# Minibinder variants against an Arcobacteraceae beta-lactamase

Target sequence: MKKIVLLLLFFITISFSKGVDDGVYALNDKDYKSAFQIFSKYAKYKNSFAEYNLGLMYYEGLWVKKDLKKAIFYFTNSANRGNLEAQNILAFIYYEGNKSLQNYKKALYWYEKASAQEDSIAQYYLAKFYLLGLGVKVNIKKAKDMFEKSCDNGYEKACIERDKLD

Starting binder sequence: MELSEEEEDEIEKQEILAILRKLLAFLYEQLQKVRIEKAEEYGPPYPYPYSPRQLQIEQMQEVVIAMIKVLEAL

Here is the predicted structure of the unmutated complex.
Amino acid sequence: MKKIVLLLLFFITISFSKGVDDGVYALNDKDYKSAFQIFSKYAKYKNSFAEYNLGLMYYEGLWVKKDLKKAIFYFTNSANRGNLEAQNILAFIYYEGNKSLQNYKKALYWYEKASAQEDSIAQYYLAKFYLLGLGVKVNIKKAKDMFEKSCDNGYEKACIERDKLD
Amino acid sequence: MELSEEEEDEIEKQEILAILRKLLAFLYEQLQKVRIEKAEEYGPPYPYPYSPRQLQIEQMQEVVIAMIKVLEAL
């Protein structure tokens, strides 16, 4: 493998990021029409960042009418592609959403996916599920182990919870 | 002792993989910092718009993972 191969791979990386970036800039600038058009375009190409942000736009009602069903659809597509933010928001929706959406087993599934990517916040919530028996049988040892992983990954809240279980 | 072209290519491959794995570990660390900052700002877990910085980190992670997978298959 030569320096030229590394340079080409780096060059390809820069090229792939620019289109969806314009949507992120538009969204942050509150140009919701442009953001929606750009994210809709790149969601057709299965870009997980575009799918997440399109889900956010339906979730909050930005440019479009608020539509939680469509938000979940786009978040789920993004989460299935490994998008960490989509995995966490889906877990949150199923954990603390309204009563028609609450589903601890679905929340657990998505927290497990995000935790497998070493997300410290997801590890914290996964530990809470084992501690409180949410969608799983109570398992204090596993809860403590998951709080420790979350603490080791930088989430101080998890360090406090781990220490309470000593 | 002189190495064959195949042996030199394997050594270079393993050196490149080591660099990519270190870069990936660094990117995961940076992402955790950004996500913890967002959780403190917005309350956990709340949907928030991507910042350009966070998008760049996550896009780079995807590419580095893909590069590692390609090289491991060679």

Every structure and outcome here is computed, and nothing about binding has been measured.

## The two helices and their connecting loop

Arg35Tyr, in the binder's first helix, gives a far poorer predicted binder than the starting design, which remains the parent (the best design so far). Arg35 forms salt bridges with target Glu85 and Asp119 and lies against Leu84 and Ile121. The variant has no reliably modelled position on the target, probably because a neutral ring cannot pair with those carboxylates as arginine does.

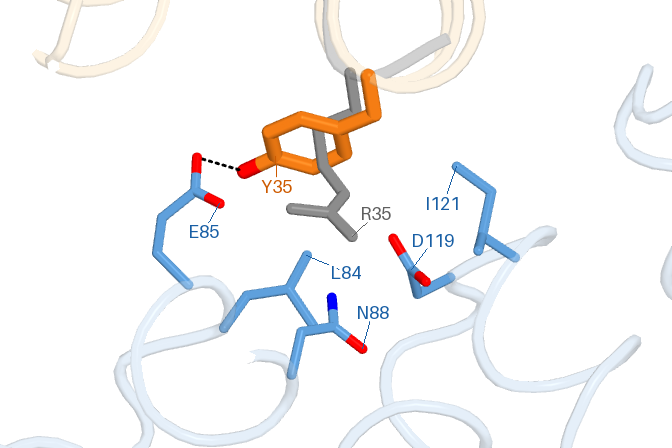
Arg35Tyr, with the old side chain in gray, the new one in orange, and target residues including Glu85, Asp119 and Ile121 in blue. The close-ups each come from a single predicted structure, whose polar contacts are dashed; only those that persist from model to model count as bonds in the text.

A variant combining Glu12Lys and Ile16Val in the first helix with Leu55Ile in the second is inferior by the score. In the parent, Ile16 and, faintly, Glu12 meet target Met1, while Leu55 rests against target Asp21, Val24 and Phe49. Branched isoleucine might fit there less well, but the complex is uncertain and the swaps cannot be separated.

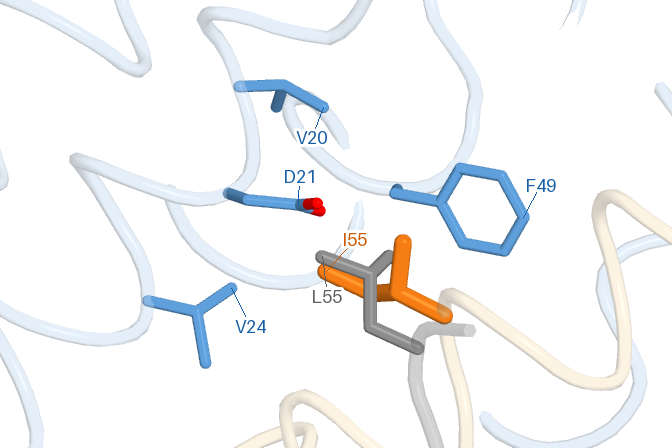
Leu55Ile beside target Val20, Asp21, Val24 and Phe49.

Ile36Leu in the first helix, with Tyr48Gly and Tyr50Gln in the loop, makes a poorer predicted binder. The parent's Ile36 meets target Gly154 and Tyr155. Its Tyr48 hydrogen-bonds to target Glu85, and its Tyr50 lies among target Val24, Phe49, Tyr52 and Glu85. No dependable complex emerges; losing both rings is a plausible cause, though no swap is isolated.

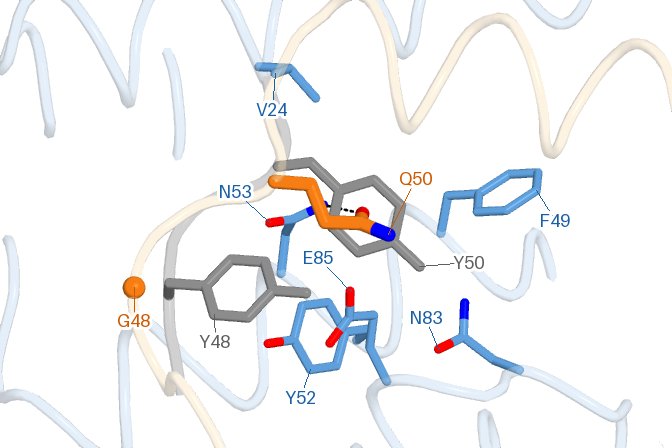
Tyr50Gln and Tyr48Gly with target Val24, Phe49, Tyr52, Asn83 and Glu85.

Val63His, in the second helix, leaves the score about level and is not kept. Valine has no consistent partner, whereas histidine reaches target Thr13. Elsewhere, binder Gln32 loses its hydrogen bond to target Asp119.

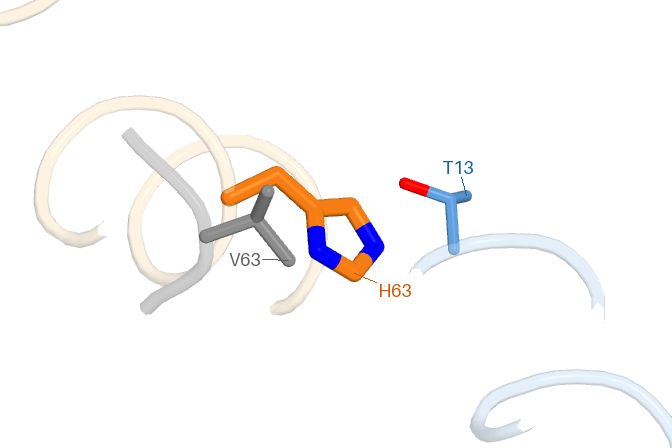
Val63His next to target Thr13.

Gln54Arg, early in the second helix, is inferior by the score. Glutamine hydrogen-bonds to target Glu85, and the arginine variant cannot be placed with confidence. A positive charge looks attractive here, but binder Arg35 already pairs with that glutamate, and there may be little room for another long side chain.

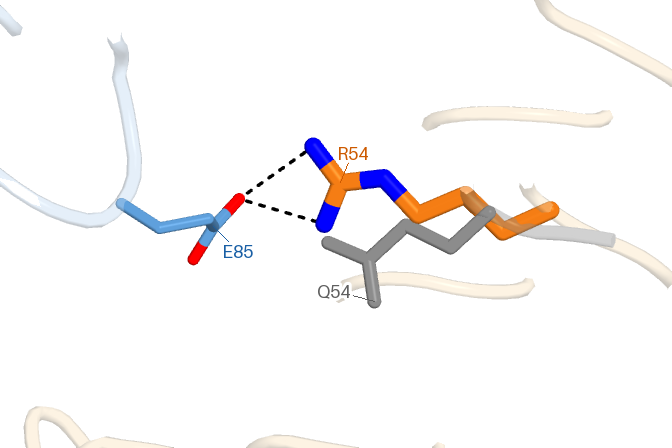
Gln54Arg next to target Glu85.

One turn along, Glu58Phe is neither superior nor inferior by the score, so the parent stands. Both side chains lean on target Phe49, and phenylalanine removes a negative charge near target Glu85. That relief may be offset by losses elsewhere, including the hydrogen bond from binder Gln54 to the same glutamate.

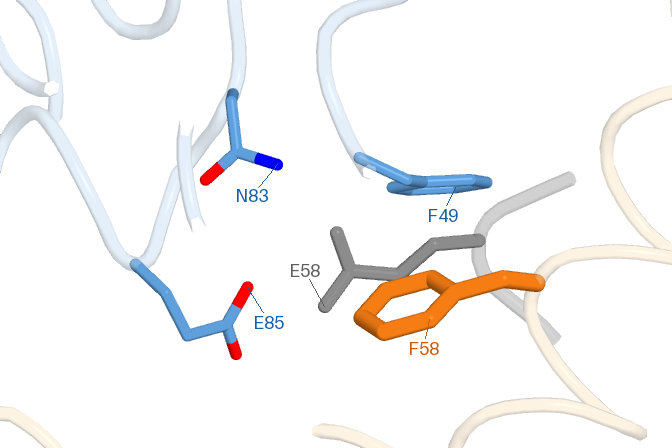
Glu58Phe with target Phe49, Asn83 and Glu85.

Tyr50Lys in the loop, with Met67Phe and Leu71Thr in the second helix, yields a far poorer predicted binder. The parent's Met67 and Leu71 have no stable target contact, while Tyr50 supplements its ring packing with hydrogen bonds to target Asn83 and, through its backbone, Asn28. Losing the tyrosine is therefore the likeliest cause, although it is not tested alone and the variant's placement is unreliable.

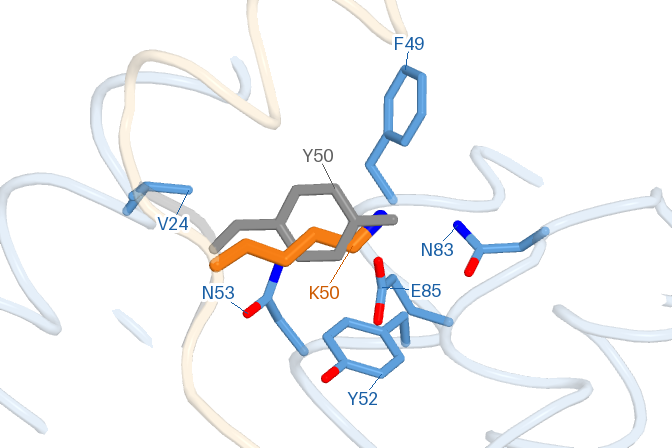
Tyr50Lys among target Val24, Phe49, Tyr52, Asn83 and Glu85.

## The loop entrance and the second helix

The loop swap Pro45Gly is superior by the score, and this variant becomes the parent. Proline sits against target Phe92 and Tyr125, whereas glycine only grazes Ile89 and Phe92. Binder Arg35 meanwhile gains packing against target Asp119. Since local contact shrinks, the benefit may come from a freer backbone that lets the neighbouring residues settle.

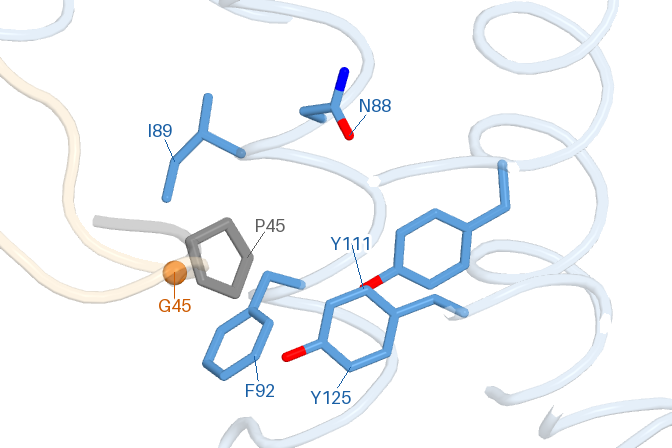
Pro45Gly with target Ile89, Phe92 and Tyr125.

Val70Phe, near the binder's C-terminus, scores much like the parent and is set aside. Either side chain meets target Leu7 and Phe11, and binder Met67 gains contact with the latter. Extra hydrophobic bulk here appears to add little.

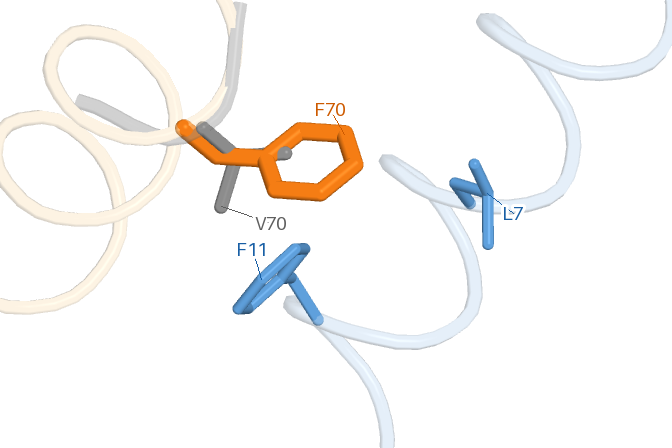
Val70Phe beside target Leu7 and Phe11.

With Pro44Ile in the loop, the design is a poorer predicted binder. Proline contacts target Tyr125, and isoleucine extends this to Phe92 and Ile121. However, binder Tyr46 loses its hydrogen bond to target Glu60, and Arg35 shifts its packing from target Asp119 to Glu85. Proline's hold on the loop shape may be worth more than the added contact.

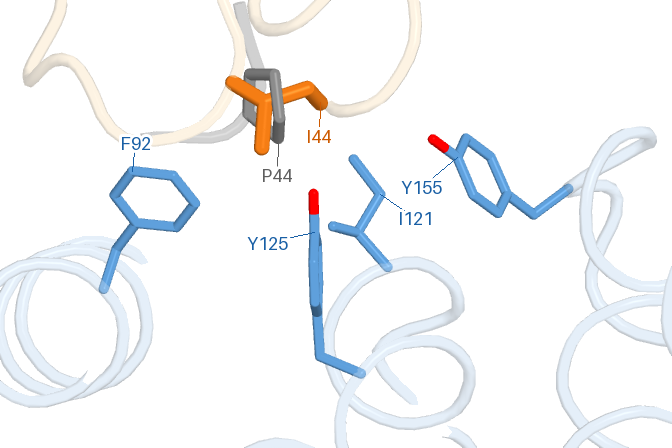
Pro44Ile among target Phe92, Ile121, Tyr125 and Tyr155.

Glu62Pro, in the second helix, produces a better predicted binder and is carried forward. Glutamate lies against target Phe49, while proline has no lasting partner. Binder Met67 gains contact with target Phe11, but hydrogen bonds from binder Gln32 to target Asp119 and from binder Gln59 to target Asp21 disappear. Proline usually strains a helix, and the contacts do not explain this gain.

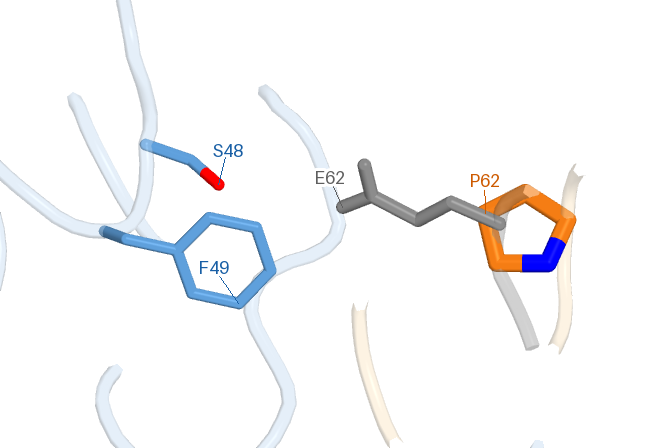
Glu62Pro near target Ser48 and Phe49.

## The polar contacts and the middle of the loop

Tyr28His, in the first helix, is superior by the score and joins the parent. Tyrosine rests against target Glu118 and Asn153, hydrogen-bonding to Asn153 and the Glu118 backbone. Histidine keeps the Glu118 packing and the Asn153 bond, and binder Gln32 gains packing against target Asp119. The smaller ring may fit these polar loops more comfortably.

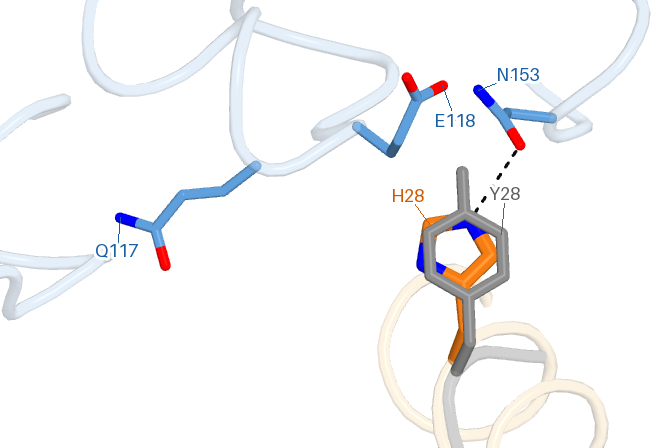
Tyr28His with target Gln117, Glu118 and Asn153.

Pro49Asp, in the loop, is far inferior by the score. Proline nestles against target Leu27 and Leu56, and no trustworthy complex is predicted with aspartate. The swap probably both loosens the loop and presents a charge to a hydrophobic surface.

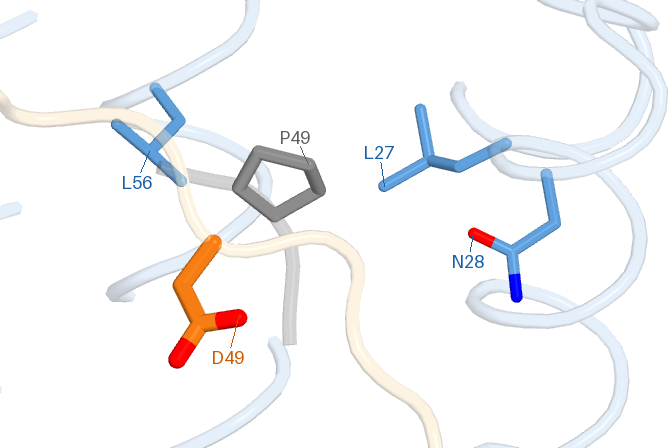
Pro49Asp beside target Leu27, Asn28 and Leu56.

The second-helix swap Gln54Trp makes a poorer predicted binder. Tryptophan lies against target Glu85 without glutamine's hydrogen bond. Binder Tyr48 loses its packing on that glutamate, Tyr50 loses a hydrogen bond to it, and Pro49 leaves target Leu27. As with arginine, a large side chain seems to crowd this site.

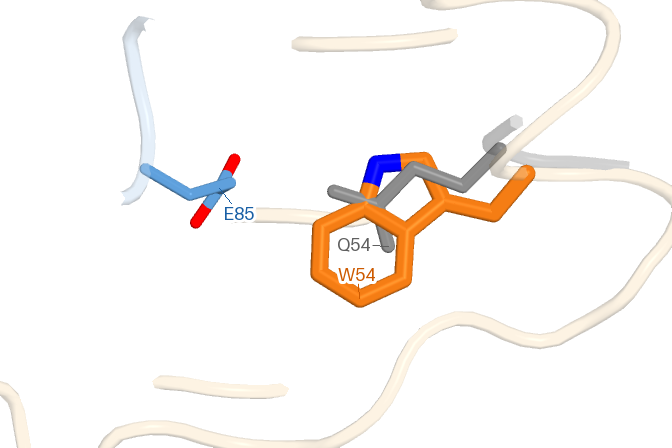
Gln54Trp next to target Glu85.

## The flanks of the interface

Together, Ala39Val in the first helix, Tyr46Lys in the loop and Met67Ile in the second helix are superior by the score, and all three are kept. Valine presses against target Ile121, which alanine hardly reaches. Lysine gives up tyrosine's hydrogen bond to target Glu60 but stays near its opposite charge. Isoleucine drops the contacts that methionine has in this parent with target Leu8, Phe11 and Ile12. Fuller packing at position 39 could help, but no single swap can take the credit.

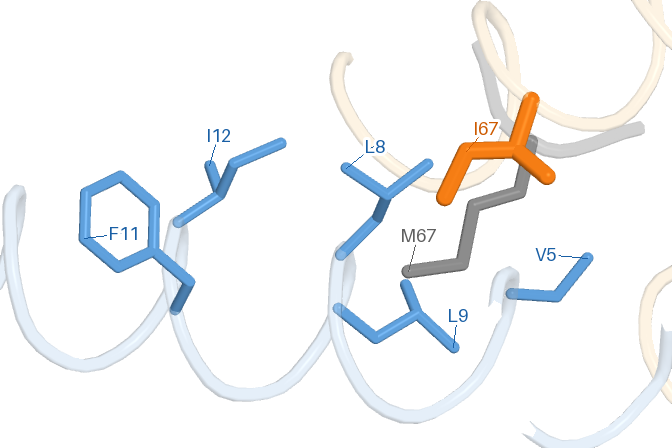
Met67Ile with target Leu8, Phe11 and Ile12.

Glu12Val, in the first helix, is a comparable predicted binder and is not adopted. Glutamate touches target Met1 and valine finds no regular partner, which suggests that this contact matters little.

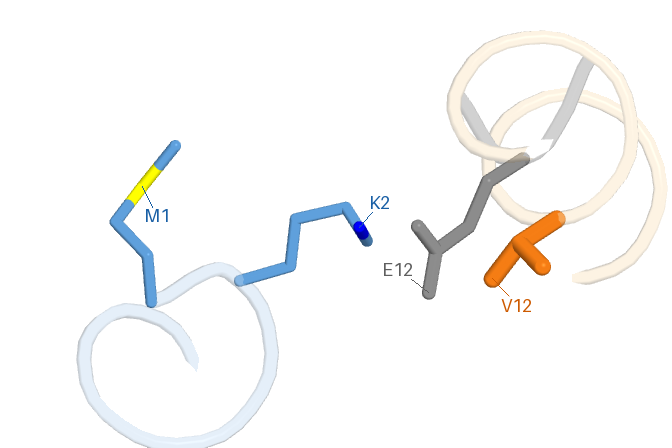
Glu12Val near target Met1 and Lys2.

## The loop against the target's helices

By the score, the loop swap Pro47Val is inferior. Both residues sit among target Tyr52, Leu56, Tyr59, Phe75 and Ile89. Some contacts are gained elsewhere, but binder Pro44 leaves target Phe92 and binder Tyr50 loses its hydrogen bond to target Glu85. With the local partners unchanged, proline's advantage probably lies in its shape and backbone constraint.

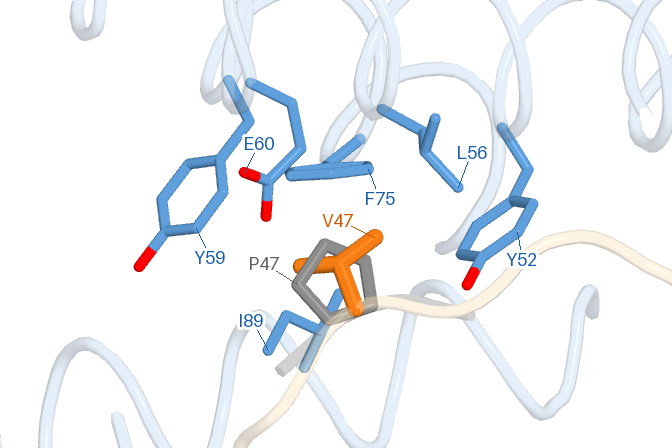
Pro47Val among target Tyr52, Leu56, Tyr59, Phe75 and Ile89.

Gly45Val, earlier in the loop, gives a poorer predicted binder. Like glycine, valine only skims target Tyr59, Ile89 and Phe92, and it also brushes Gly97. Binder Pro47 loses contact with target Tyr52, and the bond from binder Tyr50 to target Glu85 goes. Glycine thus outscores both proline and valine, consistent with a need for flexibility or minimal bulk.

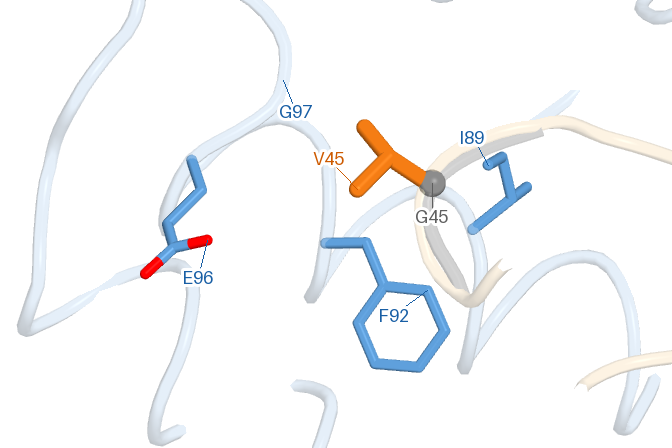
Gly45Val with target Ile89, Phe92, Glu96 and Gly97.

Tyr48Phe, also in the loop, is about even with the parent by the score and is not kept. Phenylalanine retains the backbone hydrogen bond to target Tyr52 and the packing against Glu85, so the hydroxyl's bond to that glutamate seems dispensable. Binder Tyr50 loses its Glu85 bond here too, so that loss alone is unlikely to explain the earlier declines.

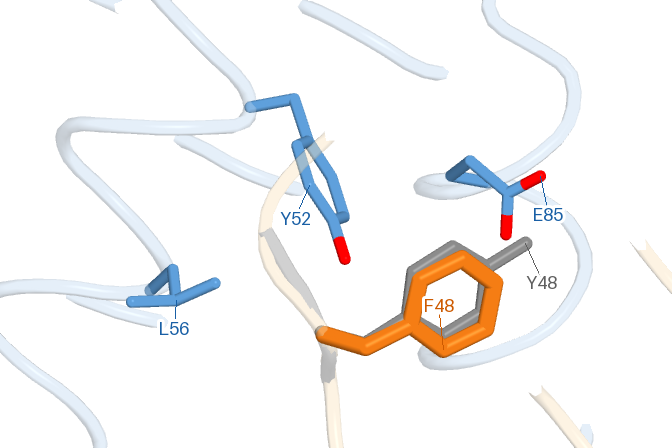
Tyr48Phe beside target Tyr52, Leu56 and Glu85.

## The whole interface

The best design carries Tyr28His, Ala39Val, Pro45Gly, Tyr46Lys, Glu62Pro and Met67Ile. It is a far better predicted binder than the start, and its interface is modelled with confidence.

Final binder sequence: MELSEEEEDEIEKQEILAILRKLLAFLHEQLQKVRIEKVEEYGPGKPYPYSPRQLQIEQMQPVVIAIIKVLEAL

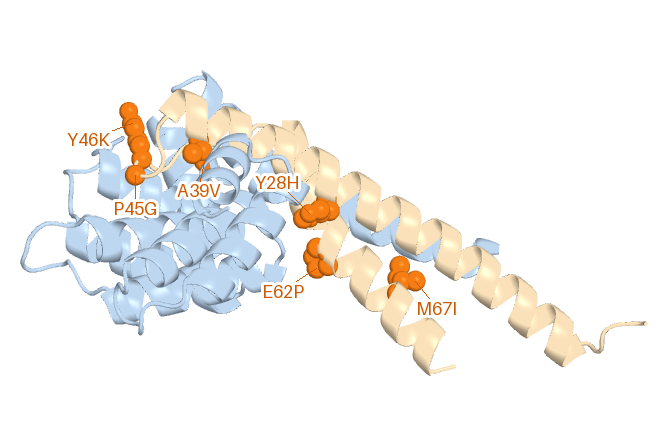
The final complex, with the target in pale blue, the binder in pale orange and the side chains that differ from the start as orange spheres.

The predictions favor a binder organized around target Glu85 and the hydrophobic surface beside it. They want arginine at binder position 35 to bridge target Glu85 and Asp119, and a moderately sized polar residue, glutamine, at 54. In the loop they favor prolines at 44, 47 and 49, glycine at 45, and tyrosine or phenylalanine at 48. Tyr50 also appears central, although it is replaced only in combination with other swaps.

Around this core, the predictions prefer histidine to tyrosine at 28 and, for unclear reasons, proline to glutamate at 62. Binder Val39, Lys46 and Ile67 are supported only as a set. Single swaps at 12, 63 and 70, which face the target's N-terminal stretch, make little difference.

The changes to avoid are removing the charge at 35, putting an acid at 49, adding bulk at 45 or 54, and stripping the loop of its aromatic rings or its three favored prolines. Touching more of the target is not enough to improve predicted binding, and the shape of the loop appears to matter more.